The target, a histidine kinase from Saccharophagus degradans (possibly just one domain): MAIKGVIICKNEDSHLAAADIGWGEGIVVELSDSSDVKIGDTLSGLSRGYMVTPCYNETSQSVLTVTVLSGGLPMDAACEIVSNEFERIAS

The starting binder, a nanobody: QVQLQESGGGLVQAGGSLRLSCAASRSGVRFQYVNWYRQPPGMQRELVATILRRGRTYYADSVKGRFTISRDRARNTVYLQMNSLKPEDTGVYYCNALVAARGAPRPRLYWGQGTQVTVSS

Predicted complex (target, then binder):
């Protein structure tokens, strides 16, 4: 059985998202097609290790490819990574 | 264009130390978060350490207490200090970072090319 996770936070600018895979454990992924993934969606086919993998969005009934970047994180850390609050760069 | 460059790898005896560096190719960038991964021979890449935008850090259990990730904002460089090295630490080490850059509309995720670390017994 592949790991399932619920998308808790998402960043349209970086194409990153964080999935809660249970027990407060989060993973950070890069989405290949962010138009098919919304907060609250359930994805199956996730892993904890770095890999590029096809996944199934159970909520939208569609297939997508994700790159798993960081696993084994507390969910708050995973969402902090995904956050679009980056340091200001003066022009 | 931003490119990441790792350096500091090499051959070292067990018990020794190395410091890896990850630097961006241009000025006017800021790391939003940085991971170090490693790929041991014949194995998948695994997360080693993470430093977040505000300085919070995370480590794989296998390296806790021996490795330290840090950032020099003035030099725009992230380091991985590796102490008490063991043969099982052997592998290619990659930095992976979300980078905001002057003139770019949004931050982007980059990988470095990797640097080899070999720990002999």
């Amino acid at each position: 059985m592949a790991i399932k996770g619920v998308i808790i936070c998402k960043n349209e600018d970086s194409h990153l998202a964080a999935a809660d895979i249970g027990w407060g454990e989060g993973i950070v992924v890069e989405l290949s097609d962010s138009s098919d993934v919304k907060i609250g969606d359930t994805l199956s086919g996730l892993s904890r290790g770095y890999m590029v993998t096809p996944c199934y969005n159970e909520t939208s009934q569609s297939v997508l490819t994700v790159t798993v970047l960081s696993g084994g994180l507390p969910m708050d850390a995973a969402c902090e990574i995904v956050s679009n609050e980056f340091e200001r760069i003066a022009s | 264009q931003v490119q990441l460059q790792e350096s500091g790898g090499g051959l070292v005896q067990a018990g020794g130390s190395l410091r890896l560096s990850c630097a961006a190719s241009r000025s006017g960038v800021r790391f939003q978060y940085v991971n170090w991964y490693r790929q041991p021979p014949g194995m998948q890449r695994e997360l080693v350490a993470t430093i977040l935008r505000r300085g919070r850090t995370y480590y794989a259990d296998s390296v806790k207490g021996r490795f330290t990730i840090s950032r020099d904002r003035a030099r725009n460089t992230v380091y991985l200090q590796m102490n008490s090295l063991k043969p099982e630490d052997t592998g290619v080490y990659y930095c992976n970072a979300l980078v905001a850059a002057r003139g770019a509309p949004r931050p982007r995720l980059y990988w470095g090319q990797g640097t080899q670390v070999t720990v002999s017994s």

The site spans a target helix bearing Asp76, Ala77, Glu80 and Ile81, strand residues His15 and Glu30, and loops carrying Tyr50, Leu69 to Pro74, and Asn84 to Arg88. Numbering is sequential along each chain, and CDRs are the nanobody's binding loops. Every structure and outcome here is computed, not measured.

Round 1. Would replacing Leu52 with Phe in CDR2, plus Leu98 with Tyr and Ala101 with Val in CDR3, be expected to outcompete the starting design?

Result: No, plausibly it would lose. Leu52 originally rests against target Glu80 and Ile81. The variant cannot be placed reliably, so contacts cannot show which larger side chain is responsible.

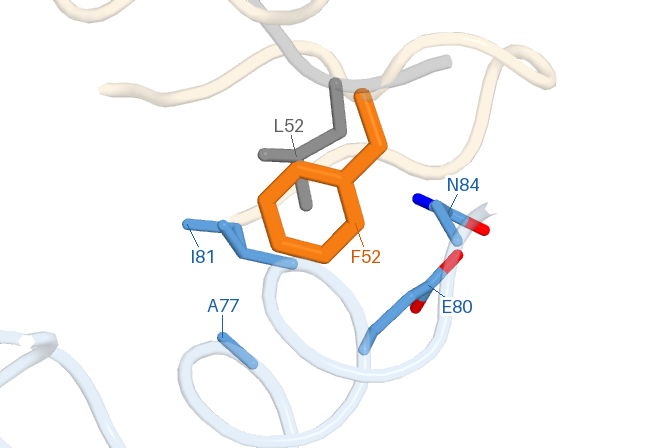
Leu52 to Phe near target Glu80 and Ile81, with the old side chain gray, the new orange and target residues blue. In every panel, a dashed line is a polar contact in that particular model; some don't hold up in repeat predictions, and the text doesn't count them.

Round 2. Does Thr50 to Gln, in CDR2, hold the target more firmly in the model?

Result: No, about as firmly. Thr50 only grazes target Ile81. The longer Gln hydrogen-bonds to target Ser70, but binder Asn35 loses its bond to that serine, perhaps an even trade. The starting design remains the running best.

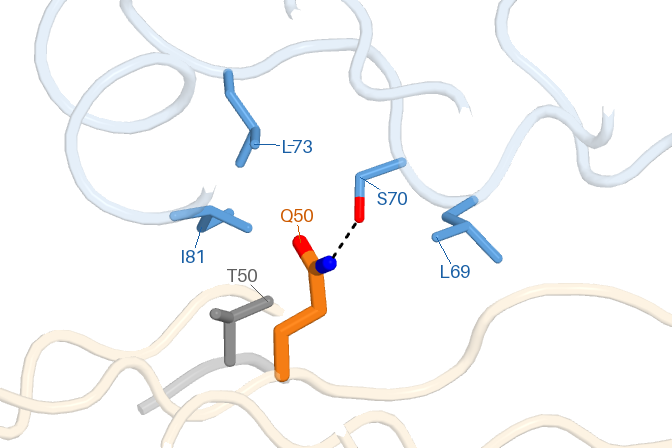
Thr50 to Gln near target Ser70 and Ile81.

Round 3. Does Tyr58 to Phe, in CDR2, raise predicted binding?

Result: It does, greatly, and becomes the running best. Both rings lie against target Leu73, Pro74 and Ala77, a nonpolar patch that probably suits a ring without a hydroxyl. Binder Tyr33, Leu47 and Leu52 also gain contacts.

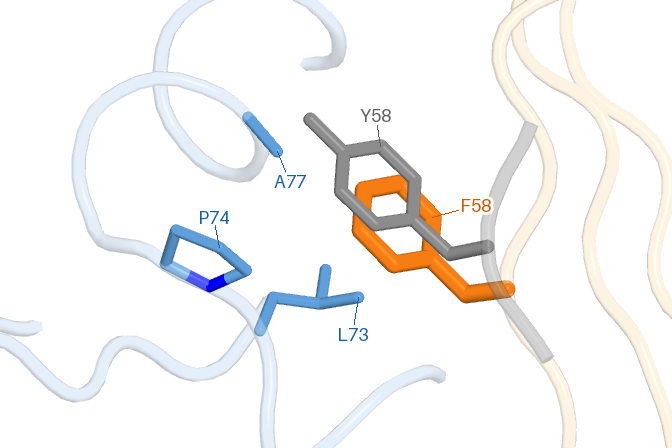
Tyr58 to Phe beside target Leu73, Pro74 and Ala77.

Round 4. Would Arg53 to Tyr in CDR2, with Leu109 to Val in CDR3, make a stronger or weaker predicted binder?

Result: Weaker, it seems, so the pair is dropped. Arg53 touches target Glu87 and hydrogen-bonds to the Glu85 backbone, whereas Tyr only brushes Asn84. The shorter Val109 keeps target Leu69 but loses Glu30. Either loss could matter.

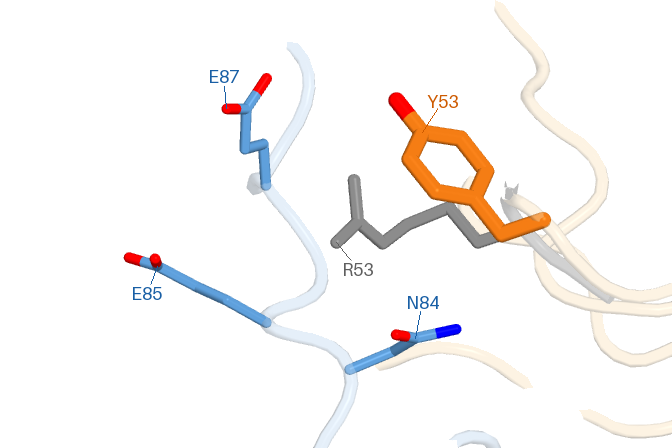
Arg53 to Tyr near target Asn84, Glu85 and Glu87.

Round 5. Would Val29 to Leu and Arg30 to Ile in CDR1, with Phe58 to Leu and Ala101 to Ile, be expected to outcompete the running best?

Result: No, plausibly it would lose badly. Positions 29 and 101 still only skim target Ile89, and Ile30 adds contact with Glu87. Leu58 gives up target Leu73 and Pro74, making the missing ring a likely, though unisolated, cause.

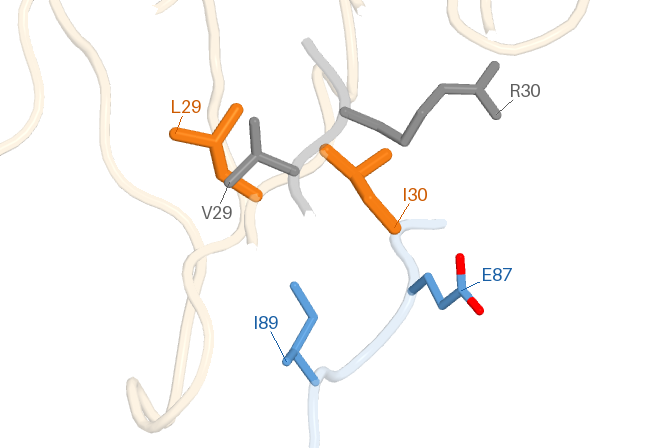
Arg30 to Ile and Val29 to Leu near target Glu87 and Ile89.

Round 6. Does Tyr33 to Phe, in CDR1, tighten the modelled hold on the target?

Result: No, it loosens it greatly. Tyr33 touches target Leu16, Val28 and Ile81 and hydrogen-bonds to Ser70. Phe retains only Leu16, and binder Asn35 also loses Ser70. The hydroxyl probably anchors this ring in place.

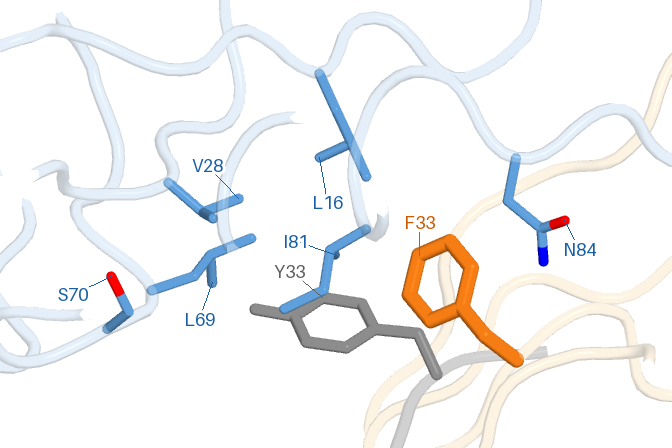
Tyr33 to Phe among target Leu16, Val28, Ser70 and Ile81.

Round 7. Do Arg30 to Ile, Tyr33 to Met and, in CDR3, Ala100 to Arg raise predicted binding?

Result: They do, and all are carried forward. Flexible Met33 fits against target Leu69, Ser70 and Ile81 without tyrosine's hydrogen bond. Ile30 loses target Ile89, and Arg100 finds no lasting partner. Binder Asn35 and Tyr37 switch their hydrogen bonds to the target backbone at Leu69 and Tyr50, respectively, and Arg54 gains a salt bridge to target Glu80. No replacement can be credited alone.

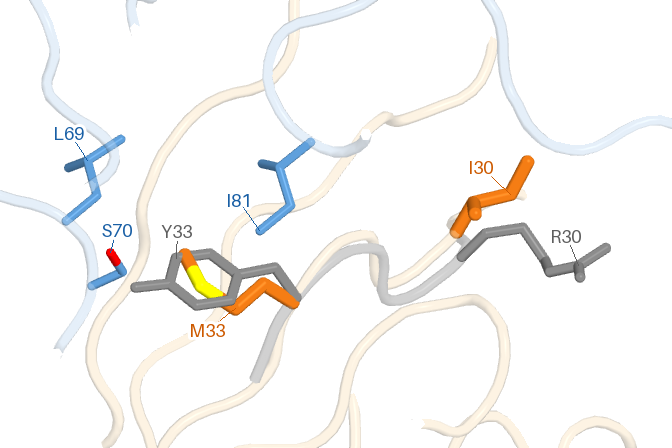
Tyr33 to Met and Arg30 to Ile, with target Leu69, Ser70 and Ile81 and the old binder overlaid on the new pose.

Round 8. Would Asn35 to Thr, in CDR1, make a stronger or weaker predicted binder?

Result: Much weaker, it seems. Asn35 hydrogen-bonds to the backbone of target Leu69. Thr is also polar, but probably too short, and makes no stable contact.

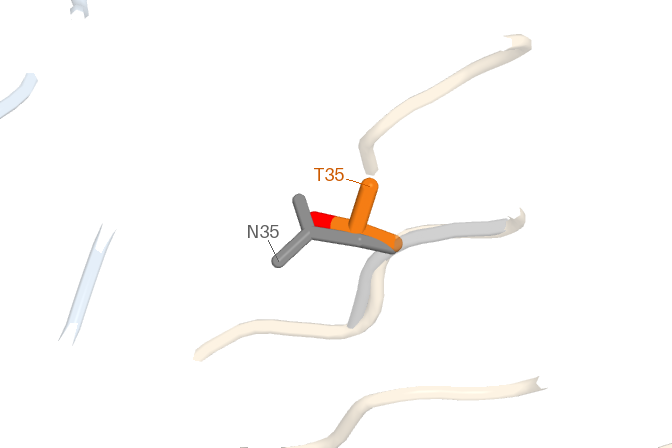
Asn35 to Thr, with the old binder overlaid on the new pose and no target residue close enough to draw.

Round 9. Would Arg56 to Tyr, in CDR2, be expected to outcompete the running best?

Result: No, plausibly it would fall far behind. Arg56 forms a salt bridge with target Asp76, which neutral Tyr cannot do, and the ring merely grazes Ala77. The pose shifts, and binder Arg53 loses its bridge to target Glu87.

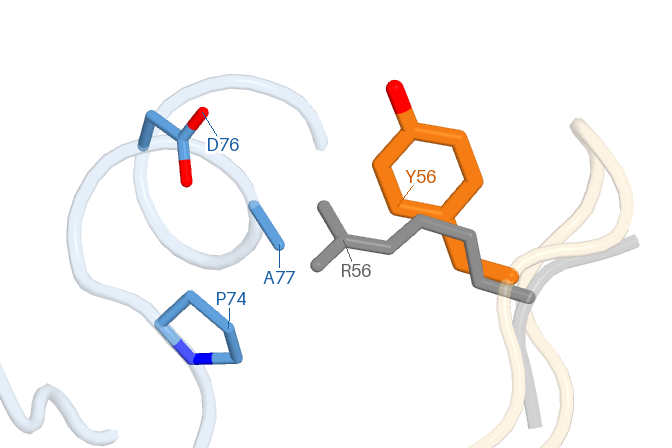
Arg56 to Tyr near target Pro74, Asp76 and Ala77.

Round 10. On the present running best, do Arg53 to Tyr and Leu109 to Val give a firmer predicted hold?

Result: Yes, firmer, and both are kept. Tyr53 trades a salt bridge with target Glu87 for contact with aromatic Phe86, while Val109 preserves leucine's contacts with target Tyr50 and Leu69. Binder Arg100 now reaches target Asn84 and Glu87. It was absent when this pair lost in round 4, which may help explain the reversal.

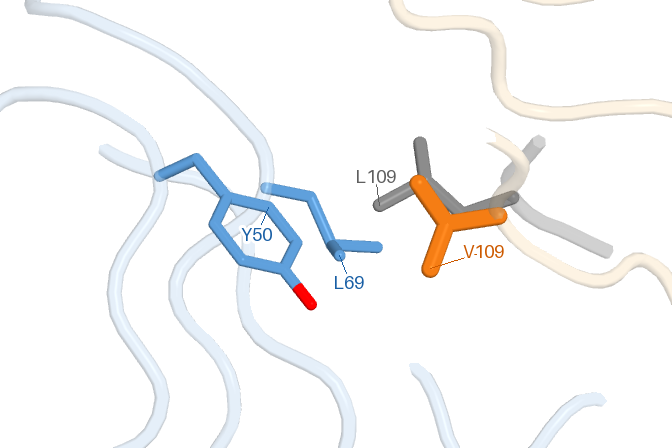
Leu109 to Val beside target Tyr50 and Leu69.

Round 11. Does Asn96 to Met, in CDR3, raise predicted binding?

Result: It doesn't; it lowers it sharply. Both side chains only skim target Tyr50 and Leu69, so direct contacts explain little. The cost may be indirect, as binder Tyr37 loses its bond to target Tyr50 and Arg54 its bridge to Glu80.

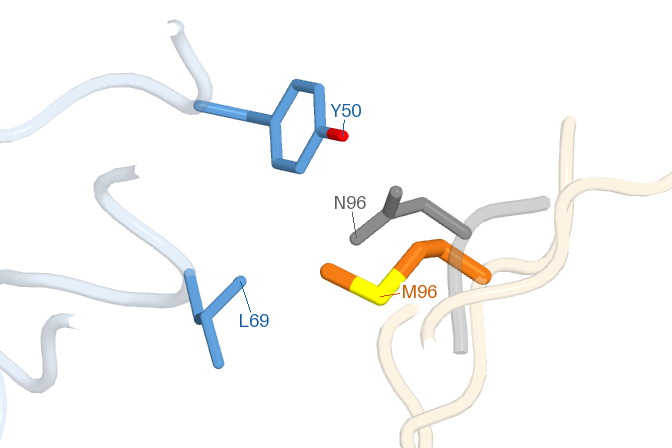
Asn96 to Met near target Tyr50 and Leu69.

Round 12. Would Met33 to Tyr with Arg100 to Ala make a stronger or weaker predicted binder?

Result: Much weaker, it seems. Tyr33 keeps target Ile81 but loses Leu69 and Ser70. Ala100 cannot reproduce arginine's hydrogen bond to target Asn84 or salt bridge to Glu87. This supports the Met33 and Arg100 pair without separating their contributions.

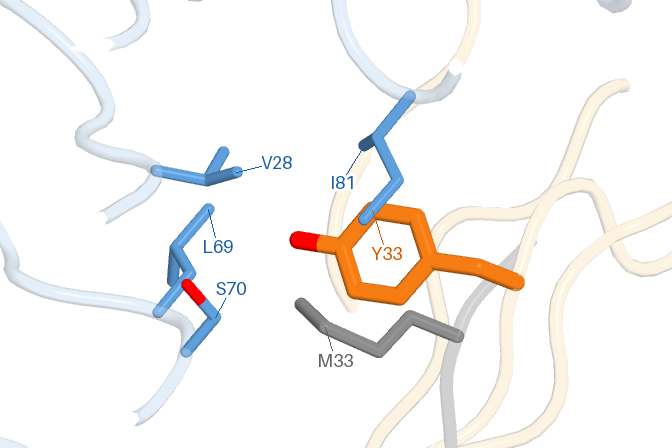
Met33 to Tyr near target Leu69, Ser70 and Ile81.

Round 13. Would Gln32 to Phe and Val34 to Thr in CDR1, with Ala101 to Ile and Pro105 to Ile in CDR3, be expected to outcompete the running best?

Result: Yes, plausibly, and the set is carried forward. Position 32 keeps target Phe86, now with a ring, and exchanges Glu87 for Asn84. Where Pro105 only brushed target Asp13, Ile105 makes backbone hydrogen bonds with Asn84 and Arg88, perhaps helped by the backbone NH that proline lacks. Positions 34 and 101 stay clear of the target, and Asn35 loses its bond to target Leu69. Credit belongs to the set.

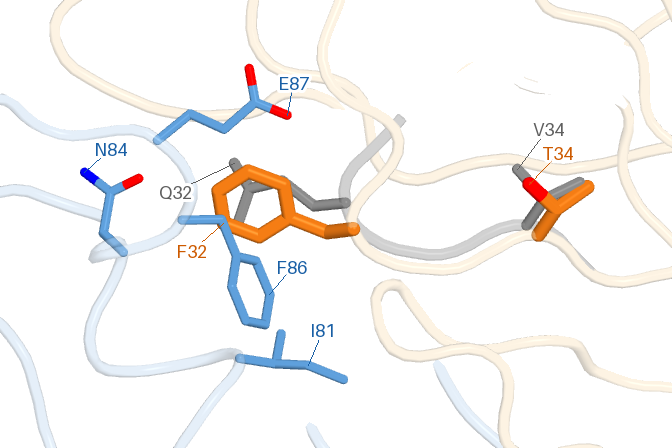
Gln32 to Phe and Val34 to Thr, with target Asn84, Phe86 and Glu87.

Round 14. Does Arg106 to Ser, in CDR3, hold the target more firmly in the model?

Result: No, far less firmly. Arg106 lies along target Ser14 and His15, hydrogen-bonds to His15 and forms a salt bridge with Glu30. Ser still hydrogen-bonds to Glu30 and the Ser14 backbone, but the pose shifts, suggesting that length and charge matter here.

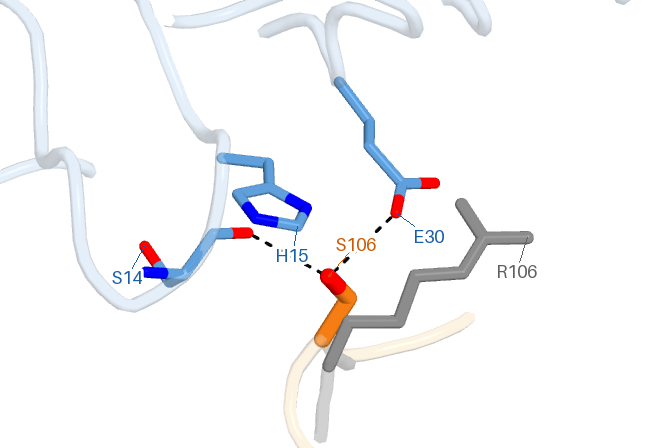
Arg106 to Ser near target Ser14, His15 and Glu30, with the old binder overlaid on the new pose.

Round 15. Do Asn96 to Met, Ile105 to His and Arg108 to Ser, all in CDR3, raise predicted binding?

Result: They don't; they lower it sharply. His105 loses the backbone bonds to target Asn84 and Arg88, and Ser108 the salt bridge to Glu30. Met96, still peripheral, already fared badly alone, so the blame cannot be divided.

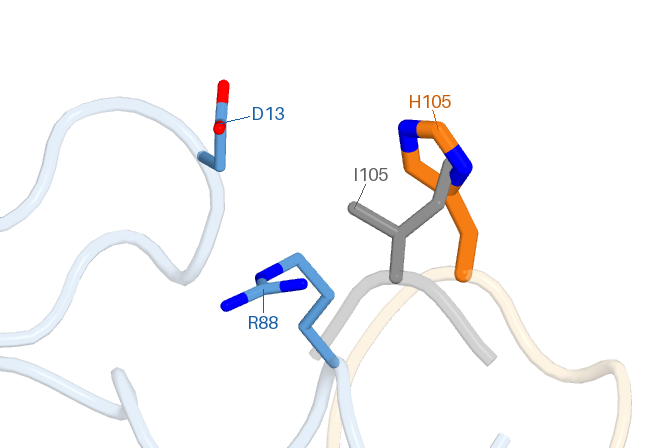
Ile105 to His near target Asp13 and Arg88.

Round 16. Would Phe32 to Gln, Tyr53 to Arg and Val109 to Leu make a stronger or weaker predicted binder?

Result: Much weaker, it seems. Gln32 and Arg53 both lose target Phe86, and Arg53 lacks tyrosine's hydrogen bond to Glu87. Leu109 keeps valine's partners, so the missing rings are the likelier cause.

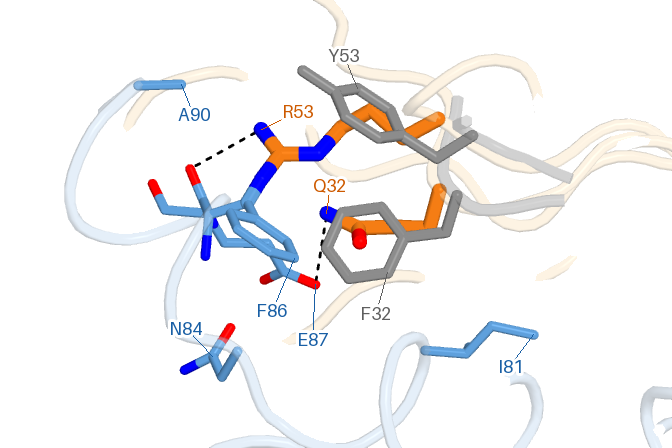
Phe32 to Gln and Tyr53 to Arg near target Asn84, Phe86 and Glu87.

The overall best is the round 13 design, predicted to bind far better than the start, with a confidently modelled interface: QVQLQESGGGLVQAGGSLRLSCAASRSGVIFFMTNWYRQPPGMQRELVATILYRGRTFYADSVKGRFTISRDRARNTVYLQMNSLKPEDTGVYYCNALVRIRGAIRPRVYWGQGTQVTVSS

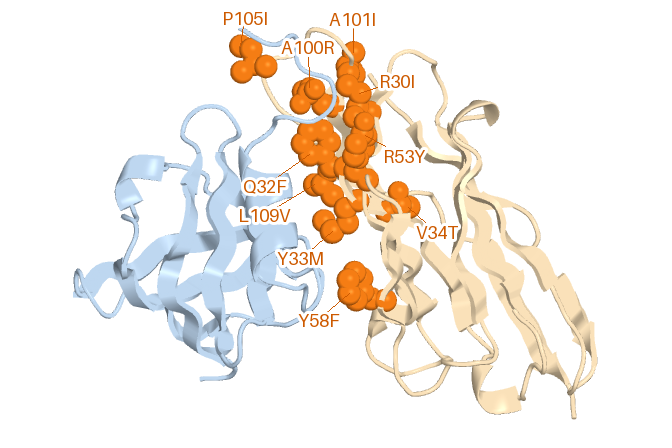
The final complex, target pale blue and binder pale orange, with side chains that differ from the start as orange spheres.

Against this target, the predictions favor nonpolar contact bordered by positive charge. The clearest gain is Phe at binder position 58, against target Leu73 and Pro74. In combination with other replacements, they favor flexible Met33 against target Leu69, Ser70 and Ile81, aromatic rings at 32 and 53 around target Phe86, and Arg100 and the Ile105 backbone reaching target Asn84. Framework Tyr37 and Trp111, with Val109, cover target Tyr50. Binder Arg54 pairs with target Glu80, Arg102 with Glu87, and Arg106 and Arg108 with Glu30.

The predictions disfavor Phe at binder position 33, Thr at 35, Tyr at 56, Met at 96 and Ser at 106. They also warn against judging a replacement outside its context, since Tyr53 with Val109 loses in one design and wins in another.